Side-chain replacements in a minibinder against bacteriohemerythrin

The target is bacteriohemerythrin from an uncultured Cellulosilyticum species.

Target sequence: MIQWKESYRIGVDIIDEQHKKLFDLAEEAEEMLELPEHSDKFDEIVEIVNELRDYVKYHFAEEEKILFEIQYSKFFKHKVAHNDFVDYIYKLDMDEIDRHQNDKILELLRALNDWLVEHVLVEDRQWSEVYKTKM

Starting binder sequence: HRTERRFKEFLASYFKENGLTEAQARKLVADFLKSYAEDSDDKDDKDAAKYASDNIDQLMADVQAIIQ

Computed backbone of the complex, before any changes:
Amino acid sequence: MIQWKESYRIGVDIIDEQHKKLFDLAEEAEEMLELPEHSDKFDEIVEIVNELRDYVKYHFAEEEKILFEIQYSKFFKHKVAHNDFVDYIYKLDMDEIDRHQNDKILELLRALNDWLVEHVLVEDRQWSEVYKTKM
Amino acid sequence: HRTERRFKEFLASYFKENGLTEAQARKLVADFLKSYAEDSDDKDDKDAAKYASDNIDQLMADVQAIIQ
């Protein structure tokens, strides 16, 4: 379902590698669906969710530094989108995930895919074009 | 309010991480806000950036309070 594609590169190497890492974490969550349905996956899901929470914050902080330094004209709109996604990831209900593991993994993967692909291909590509003019 | 608070938190983190003097920090914020007020497509954002620029002393004080 979720897969990093080289066409997702925006041309800013450090950010491209961070985007790839986010997709790699999402692929780890997808791999949980290959485990037997009756297996208890909760510890693994918690570990992946915690990794996503930490890495998303790190990645957004790095990106926002670039946007601030280039004086990006949509900085605040971009930061609002980042803040909303962090809020979503941190509000994940771990008790619901424990009770409905496969269903909640699928729900998380759909949310990650929809957000990452759209954000990277639309929002991040826009600022990367500005960044390249100021290099 | 939430956007304003989160921007101040961003600035606090940025200044602490980069070890900027107060004068360096003020100049970066002033330059950023001026550019944003001139270039943004959103009138409300332009007005907010201009107001923050006109009241930069208060903005910088709020950021310093977070840094402590």

All structures and binding changes described here are computed predictions, with nothing measured in the lab.

1. How would the replacement L28V in the binder change the interaction with the target? Prediction: It likely wouldn't change it. L28, in the binder's second helix, only grazes target F68. Valine rests against that ring, and binder F7 also comes into contact with it, but the extra packing brings no clear benefit. The starting design remains the parent, meaning the best design so far, from which each variant is made and against which it is judged.

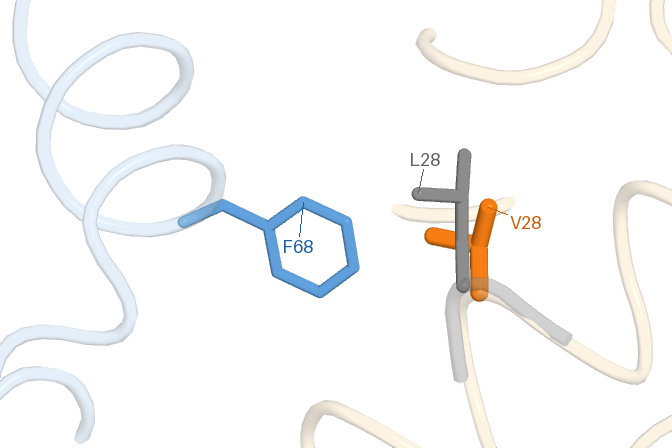
L28V beside target F68, with the old side chain in gray, the new one in orange and the target in blue. These views use one predicted model apiece and draw its polar contacts as dashes; some don't hold up in repeat predictions, and the text doesn't count them.

2. Is the interaction with the target likely to be reinforced by S35L? Prediction: No, it is likely to be severely undermined. In the parent, S35 of the second helix lies against target Q71 and hydrogen bonds to it. With leucine there, the binder cannot be placed reliably on the target. Losing the hydroxyl, adding bulk beside a polar residue, or both could be responsible. Serine stays.

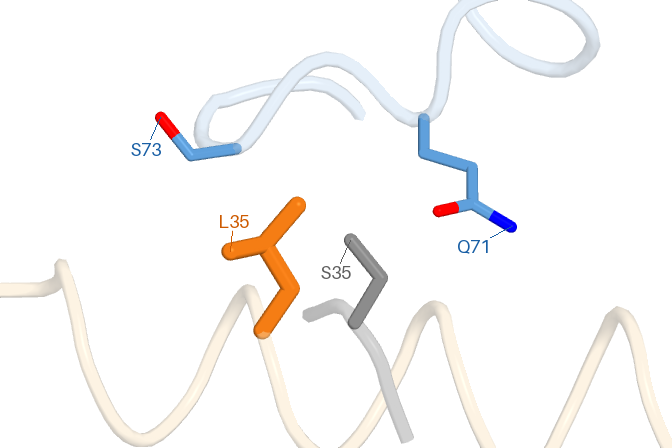
S35L with target residues Q71 and S73.

3. How would you characterise the impact of A52M on the bound state? Prediction: The bound state is greatly stabilised. A52, in the binder's third helix, has no consistent contact with the target, whereas methionine reaches target F76. Its long, flexible, nonpolar side chain probably covers aromatic surface that alanine is too short to meet. Elsewhere, binder T3, R6 and F7 gain contacts with target F76, K79 and F68 respectively, while R6 loses its salt bridge to target D87. This variant becomes the parent.

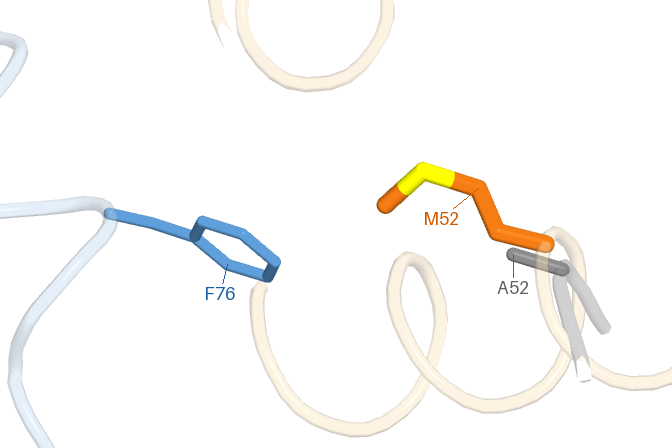
A52M with target residue F76.

4. What is your verdict on F32L: a help, a hindrance, or neither for binding the target? Prediction: A major hindrance. F32, in the binder's second helix, nestles among target F68, Q71, F75 and F76, and the leucine variant has no dependable bound arrangement. Leucine is still hydrophobic, so this cluster of target rings seems to need the size or flat face of phenylalanine as well. The parent is kept.

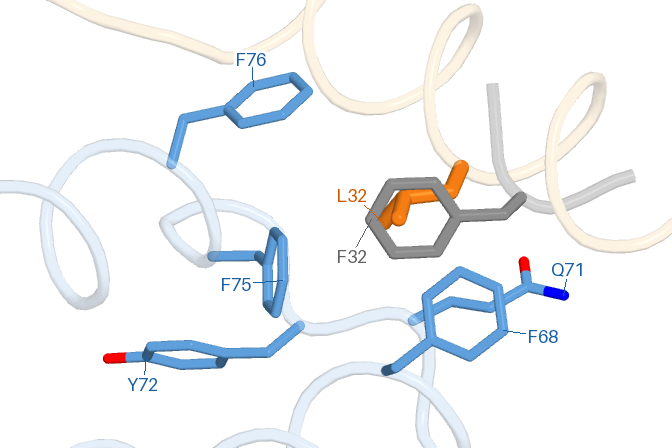
F32L among target F68, Q71, Y72, F75 and F76.

5. How would L11Y/Y36L change the interaction with the target? Prediction: It would weaken it greatly. In the parent, L11 of the first helix touches target F68. Binder Y36, in the second helix, lies along target S73, K74, F75 and F76 and hydrogen bonds to the backbone of S73 and F76. How the variant would sit on the target is uncertain. Leucine's side chain cannot make those bonds, and tyrosine may crowd position 11, but the two effects cannot be separated here. Neither replacement is kept.

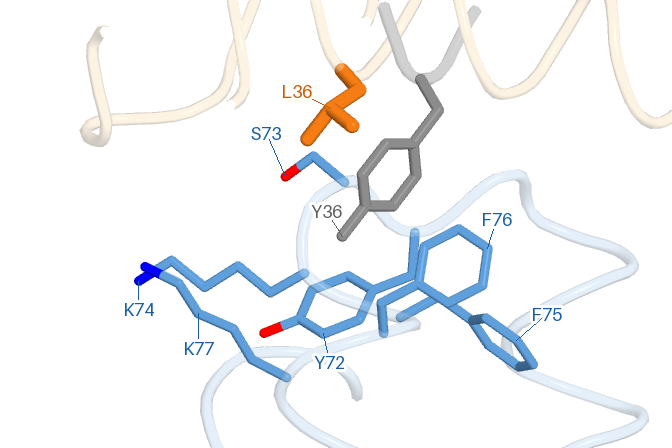
Y36L beside the target stretch from Y72 to K77.

6. Is the interaction likely to be reinforced by F10V? Prediction: No, it is likely to be badly undermined. F10, in the binder's first helix, spans target E64, K65, F68, F75 and K79, a surface offering both aromatic rings and the carbon stems of charged side chains. With valine, no convincing complex emerges. This short, branched residue probably leaves much of the space empty, and it is also less suited to a helix. The parent stands.

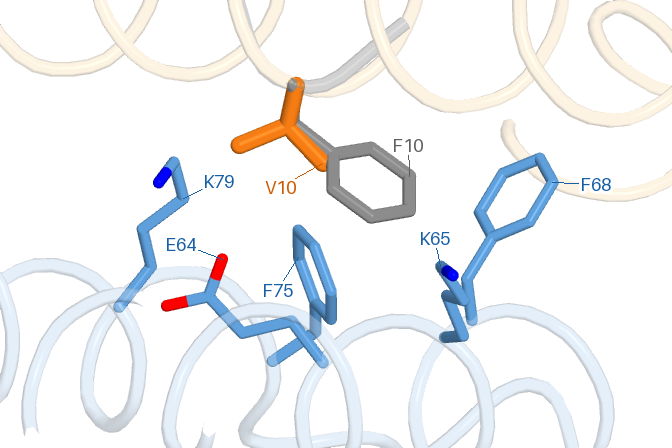
F10V, overlaid on the parent's pose, with target E64, K65, F68, F75 and K79.

7. What impact does Y14F have on the bound state? Prediction: The bound state is strongly destabilised. Y14, in the binder's first helix, rests on target K65, F68 and E69 and hydrogen bonds to E69. Phenylalanine still meets K65 and F68 but loses E69 altogether, which suggests that the bond from hydroxyl to carboxylate matters a great deal. Salt bridges from binder R2 and R6 to target D84 and D87 appear, as does a contact between binder A49 and target F76, without making up the loss. Tyrosine stays.

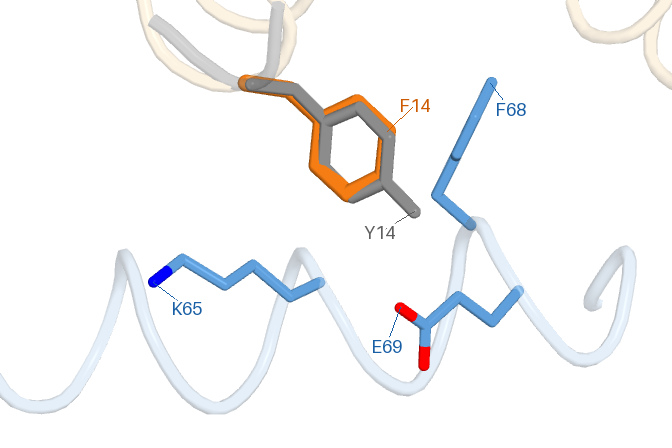
Y14F with target residues K65, F68 and E69.

8. Is H1S/L28A a help, a hindrance, or neither for binding? Prediction: A help. Position 1, at the binder's amino terminus, makes no lasting contact with the target as either histidine or serine. Position 28 lies against target F68 both as leucine in the current parent and as alanine in the variant. The contacts therefore do not explain the gain, and neither replacement can take the credit alone. Both pass into the new parent.

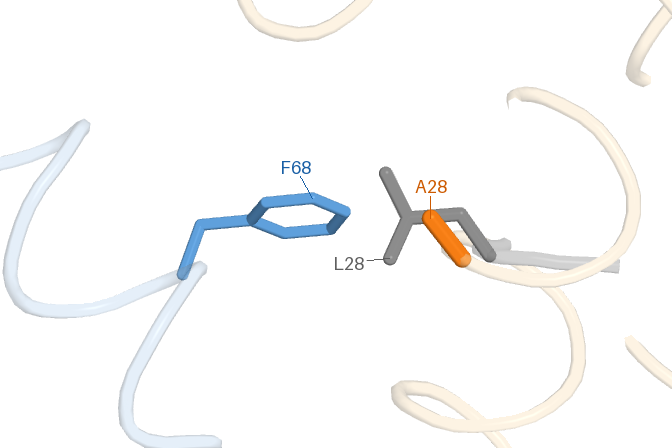
L28A with target residue F68.

9. How would Y36S change the interaction with the target? Prediction: It would weaken it. Binder Y36 covers the target from S73 to F76 and hydrogen bonds to the backbone there, while serine merely brushes F76. Both side chains carry a hydroxyl, but serine presumably holds it too close to the binder's helix to reach the same partners, and it has no ring to lay on the surface. The parent is unchanged.

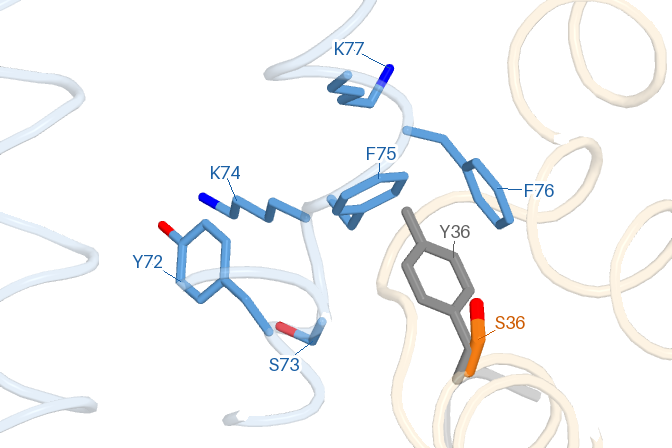
Y36S alongside target residues Y72 through K77.

10. Is F10M likely to reinforce the interaction? Prediction: No, it is likely to undermine it severely. The parent's F10 fits among target E64, K65, F68, F75 and K79, but the methionine variant finds no well-defined position on the target. Methionine is long and nonpolar, yet a slender, flexible chain may be a poor substitute for a broad, rigid ring at this site. The variant is set aside.

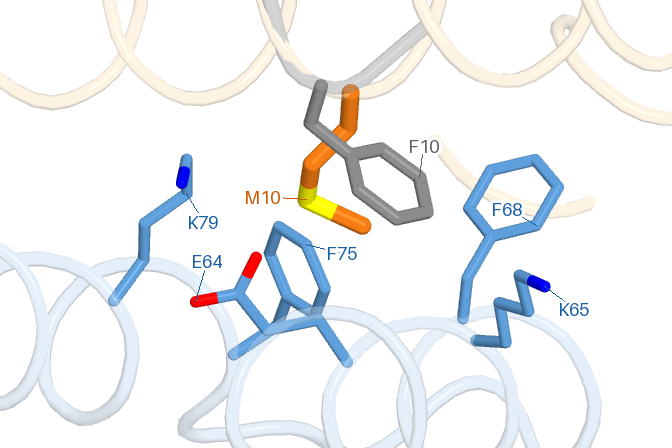
F10M, superimposed on the parent's pose, with target E64, K65, F68, F75 and K79.

11. How would you describe the effect of Y36W on the bound state? Prediction: The bound state is greatly destabilised. Tyrosine's packing and backbone hydrogen bonds along target S73 to F76 give way to a complex too uncertain to interpret. An aromatic ring alone is apparently not enough at binder position 36. Tryptophan lacks the hydroxyl and may be too bulky for the space, which could be why it fares worse than serine. The parent keeps Y36.

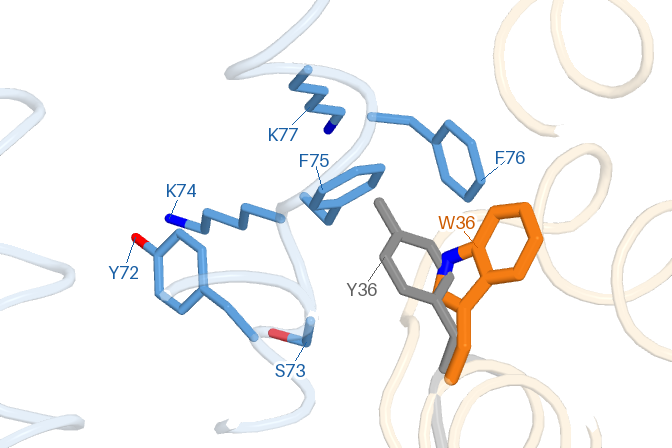
Y36W next to the target segment from Y72 to K77.

12. Could you give me your verdict on F7L/Y14F for binding the target? Prediction: A serious hindrance. Both positions are in the binder's first helix, where F7 meets target F68, F75 and F76, and Y14 meets target K65 and F68 and hydrogen bonds to E69. The variant yields no trustworthy bound structure. Since Y14F is already very costly alone, this result says little about whether position 7 could accept leucine. Neither replacement is carried forward.

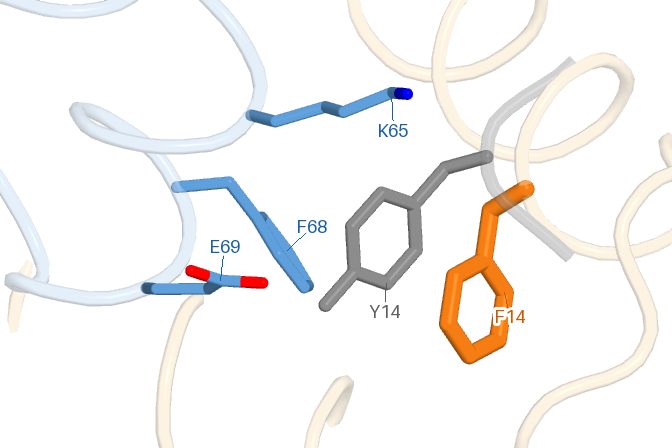
Y14F, with the variant laid over the parent's pose, beside target K65, F68 and E69.

13. How would R6L change the interaction with the target? Prediction: It would strengthen it. In the parent, R6 of the first helix leans on target K79 and V80, without the salt bridge it makes in the starting design. Leucine keeps those contacts and adds target N83. An uncharged side chain plausibly suits a spot beside a valine and a positive lysine better than arginine does. Binder R2 also gains a salt bridge to target D84, while binder F10 loses touch with target K79. This variant becomes the parent.

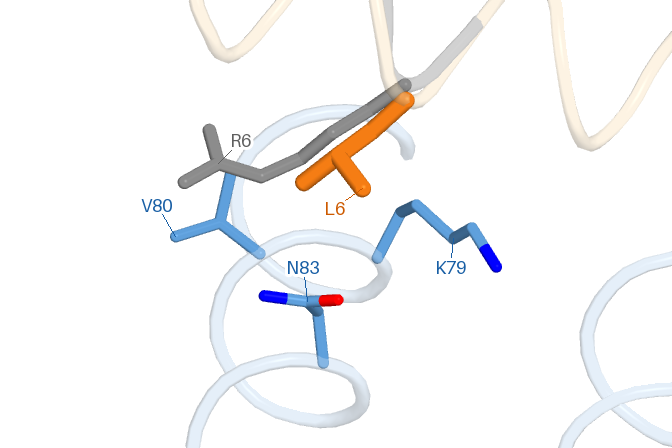
R6L with target residues K79, V80 and N83.

14. Is the interaction likely to be reinforced by F7W/F10Y? Prediction: No, it is likely to be heavily undermined. Tryptophan at binder position 7 retains target F68, F75 and F76, and tyrosine at position 10 retains target E64, F68 and F75 but loses K65. Binder Y14 no longer packs against target E69, although binder Y36 gains target Y72. The larger, more polar rings may disturb the seating of the first helix, but the blame cannot be assigned to either one. The parent stands.

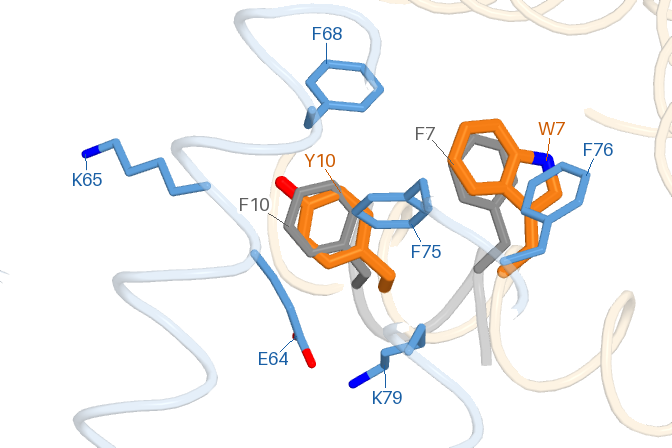
F7W/F10Y with target E64, K65, F68, F75, F76 and K79.

15. How would you characterise the impact of A28Q on the bound state? Prediction: The bound state is essentially unaltered. In the current parent, A28 only skims target F68, and the longer glutamine settles against it. As with L28V, closer contact with this ring earns nothing clear, suggesting that binder position 28 is a tolerant site at the edge of the interface. Alanine stays.

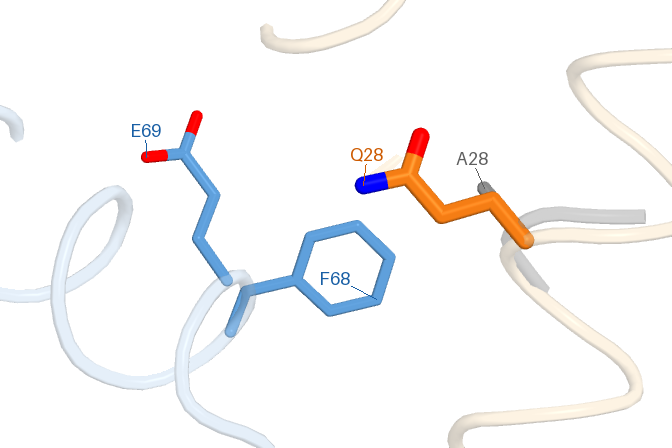
A28Q with target residues F68 and E69.

16. Would F10L be a help, a hindrance, or neither for binding? Prediction: A hindrance. Leucine keeps the binder's contacts with target E64, K65, F68 and F75 and even adds K79, while binder E17 comes near the similarly negative target E62. That repulsion may contribute, and leucine may fill the site less fully than a ring despite touching the same neighbours. The setback is milder than with valine or methionine, perhaps because leucine comes closer to phenylalanine's shape. The parent keeps F10.

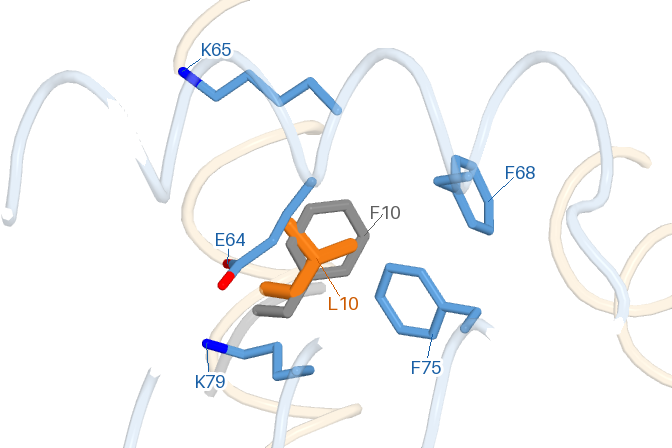
F10L among target E64, K65, F68, F75 and K79.

17. How would D39N change the interaction with the target? Prediction: It likely wouldn't change it. D39, in the binder's second helix, makes only glancing contact with target S73, and asparagine does the same. The replacement removes a negative charge while roughly preserving shape, so that charge appears to matter little here. The parent is retained.

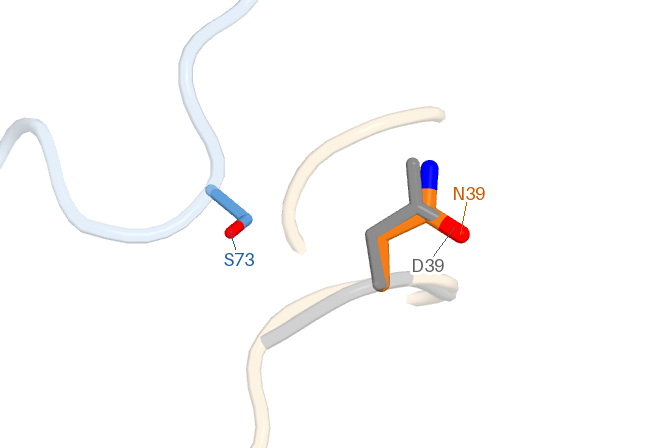
D39N with target residue S73.

18. Is the interaction likely to be reinforced by L6Y? Prediction: No, it is likely left as is. Tyrosine lies against target K79, V80 and N83 just as leucine does, and binder E17 again approaches the like charge of target E62. Binder position 6 seems to accept either an aliphatic or an aromatic uncharged side chain, with no reward for the extra size. Leucine stays.

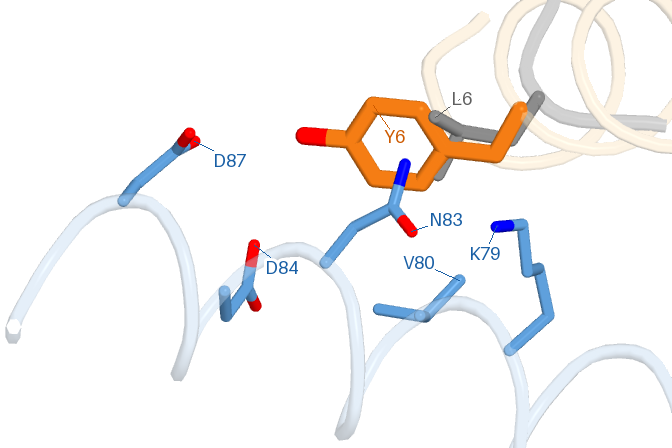
L6Y with target K79, V80, N83, D84 and D87.

The best design overall carries H1S/R6L/L28A/A52M. It is predicted to bind far better than the starting design, and its interface is modelled with confidence.

Final binder sequence: SRTERLFKEFLASYFKENGLTEAQARKAVADFLKSYAEDSDDKDDKDAAKYMSDNIDQLMADVQAIIQ

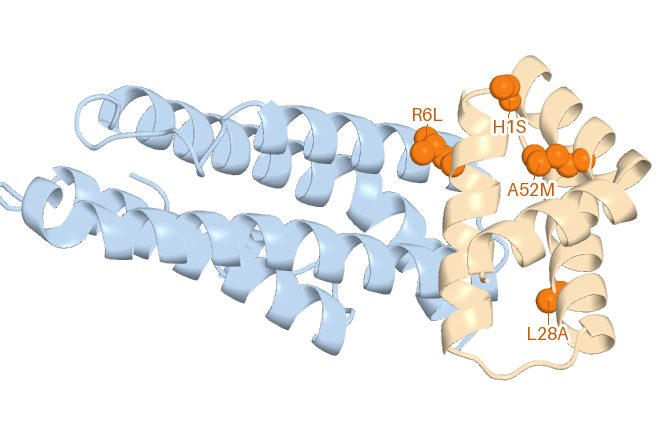
The whole final complex, with the target in pale blue, the binder in pale orange and the side chains that differ from the start as orange spheres.

What does this target want from a binder? The predictions favor close nonpolar cover of target F68, F75 and F76. Binder F7, F10 and F32 form the centre of that cover, with T3, L11 and M52 around it. Phenylalanine is preferred over every alternative tried at positions 10 and 32, while F7 and L11 are only changed alongside other residues, so their individual needs are less certain. At position 52, a methionine long enough to reach target F76 is strongly favored over alanine.

Around this centre, the predictions favor well-placed hydroxyl groups: binder Y14 for target E69, binder Y36 for the target backbone at S73, F75 and F76, and the small binder S35 beside target Q71. Position 6 does best with an uncharged residue, leucine or tyrosine, against target K79, V80 and N83. The final model also has salt bridges from binder R2 to target D84, binder E17 to target K65, and binder D42 and D45 to target K77, although no variant tests these directly. Binder positions 28 and 39 appear to allow some freedom.

The changes to avoid, according to the predictions, are trading the rings at binder positions 10 and 32 for non-aromatic side chains, removing the hydroxyl at 14, putting a bulky leucine at 35, swapping the tyrosine at 36 for something much smaller or larger, and enlarging the rings at 7 and 10 together.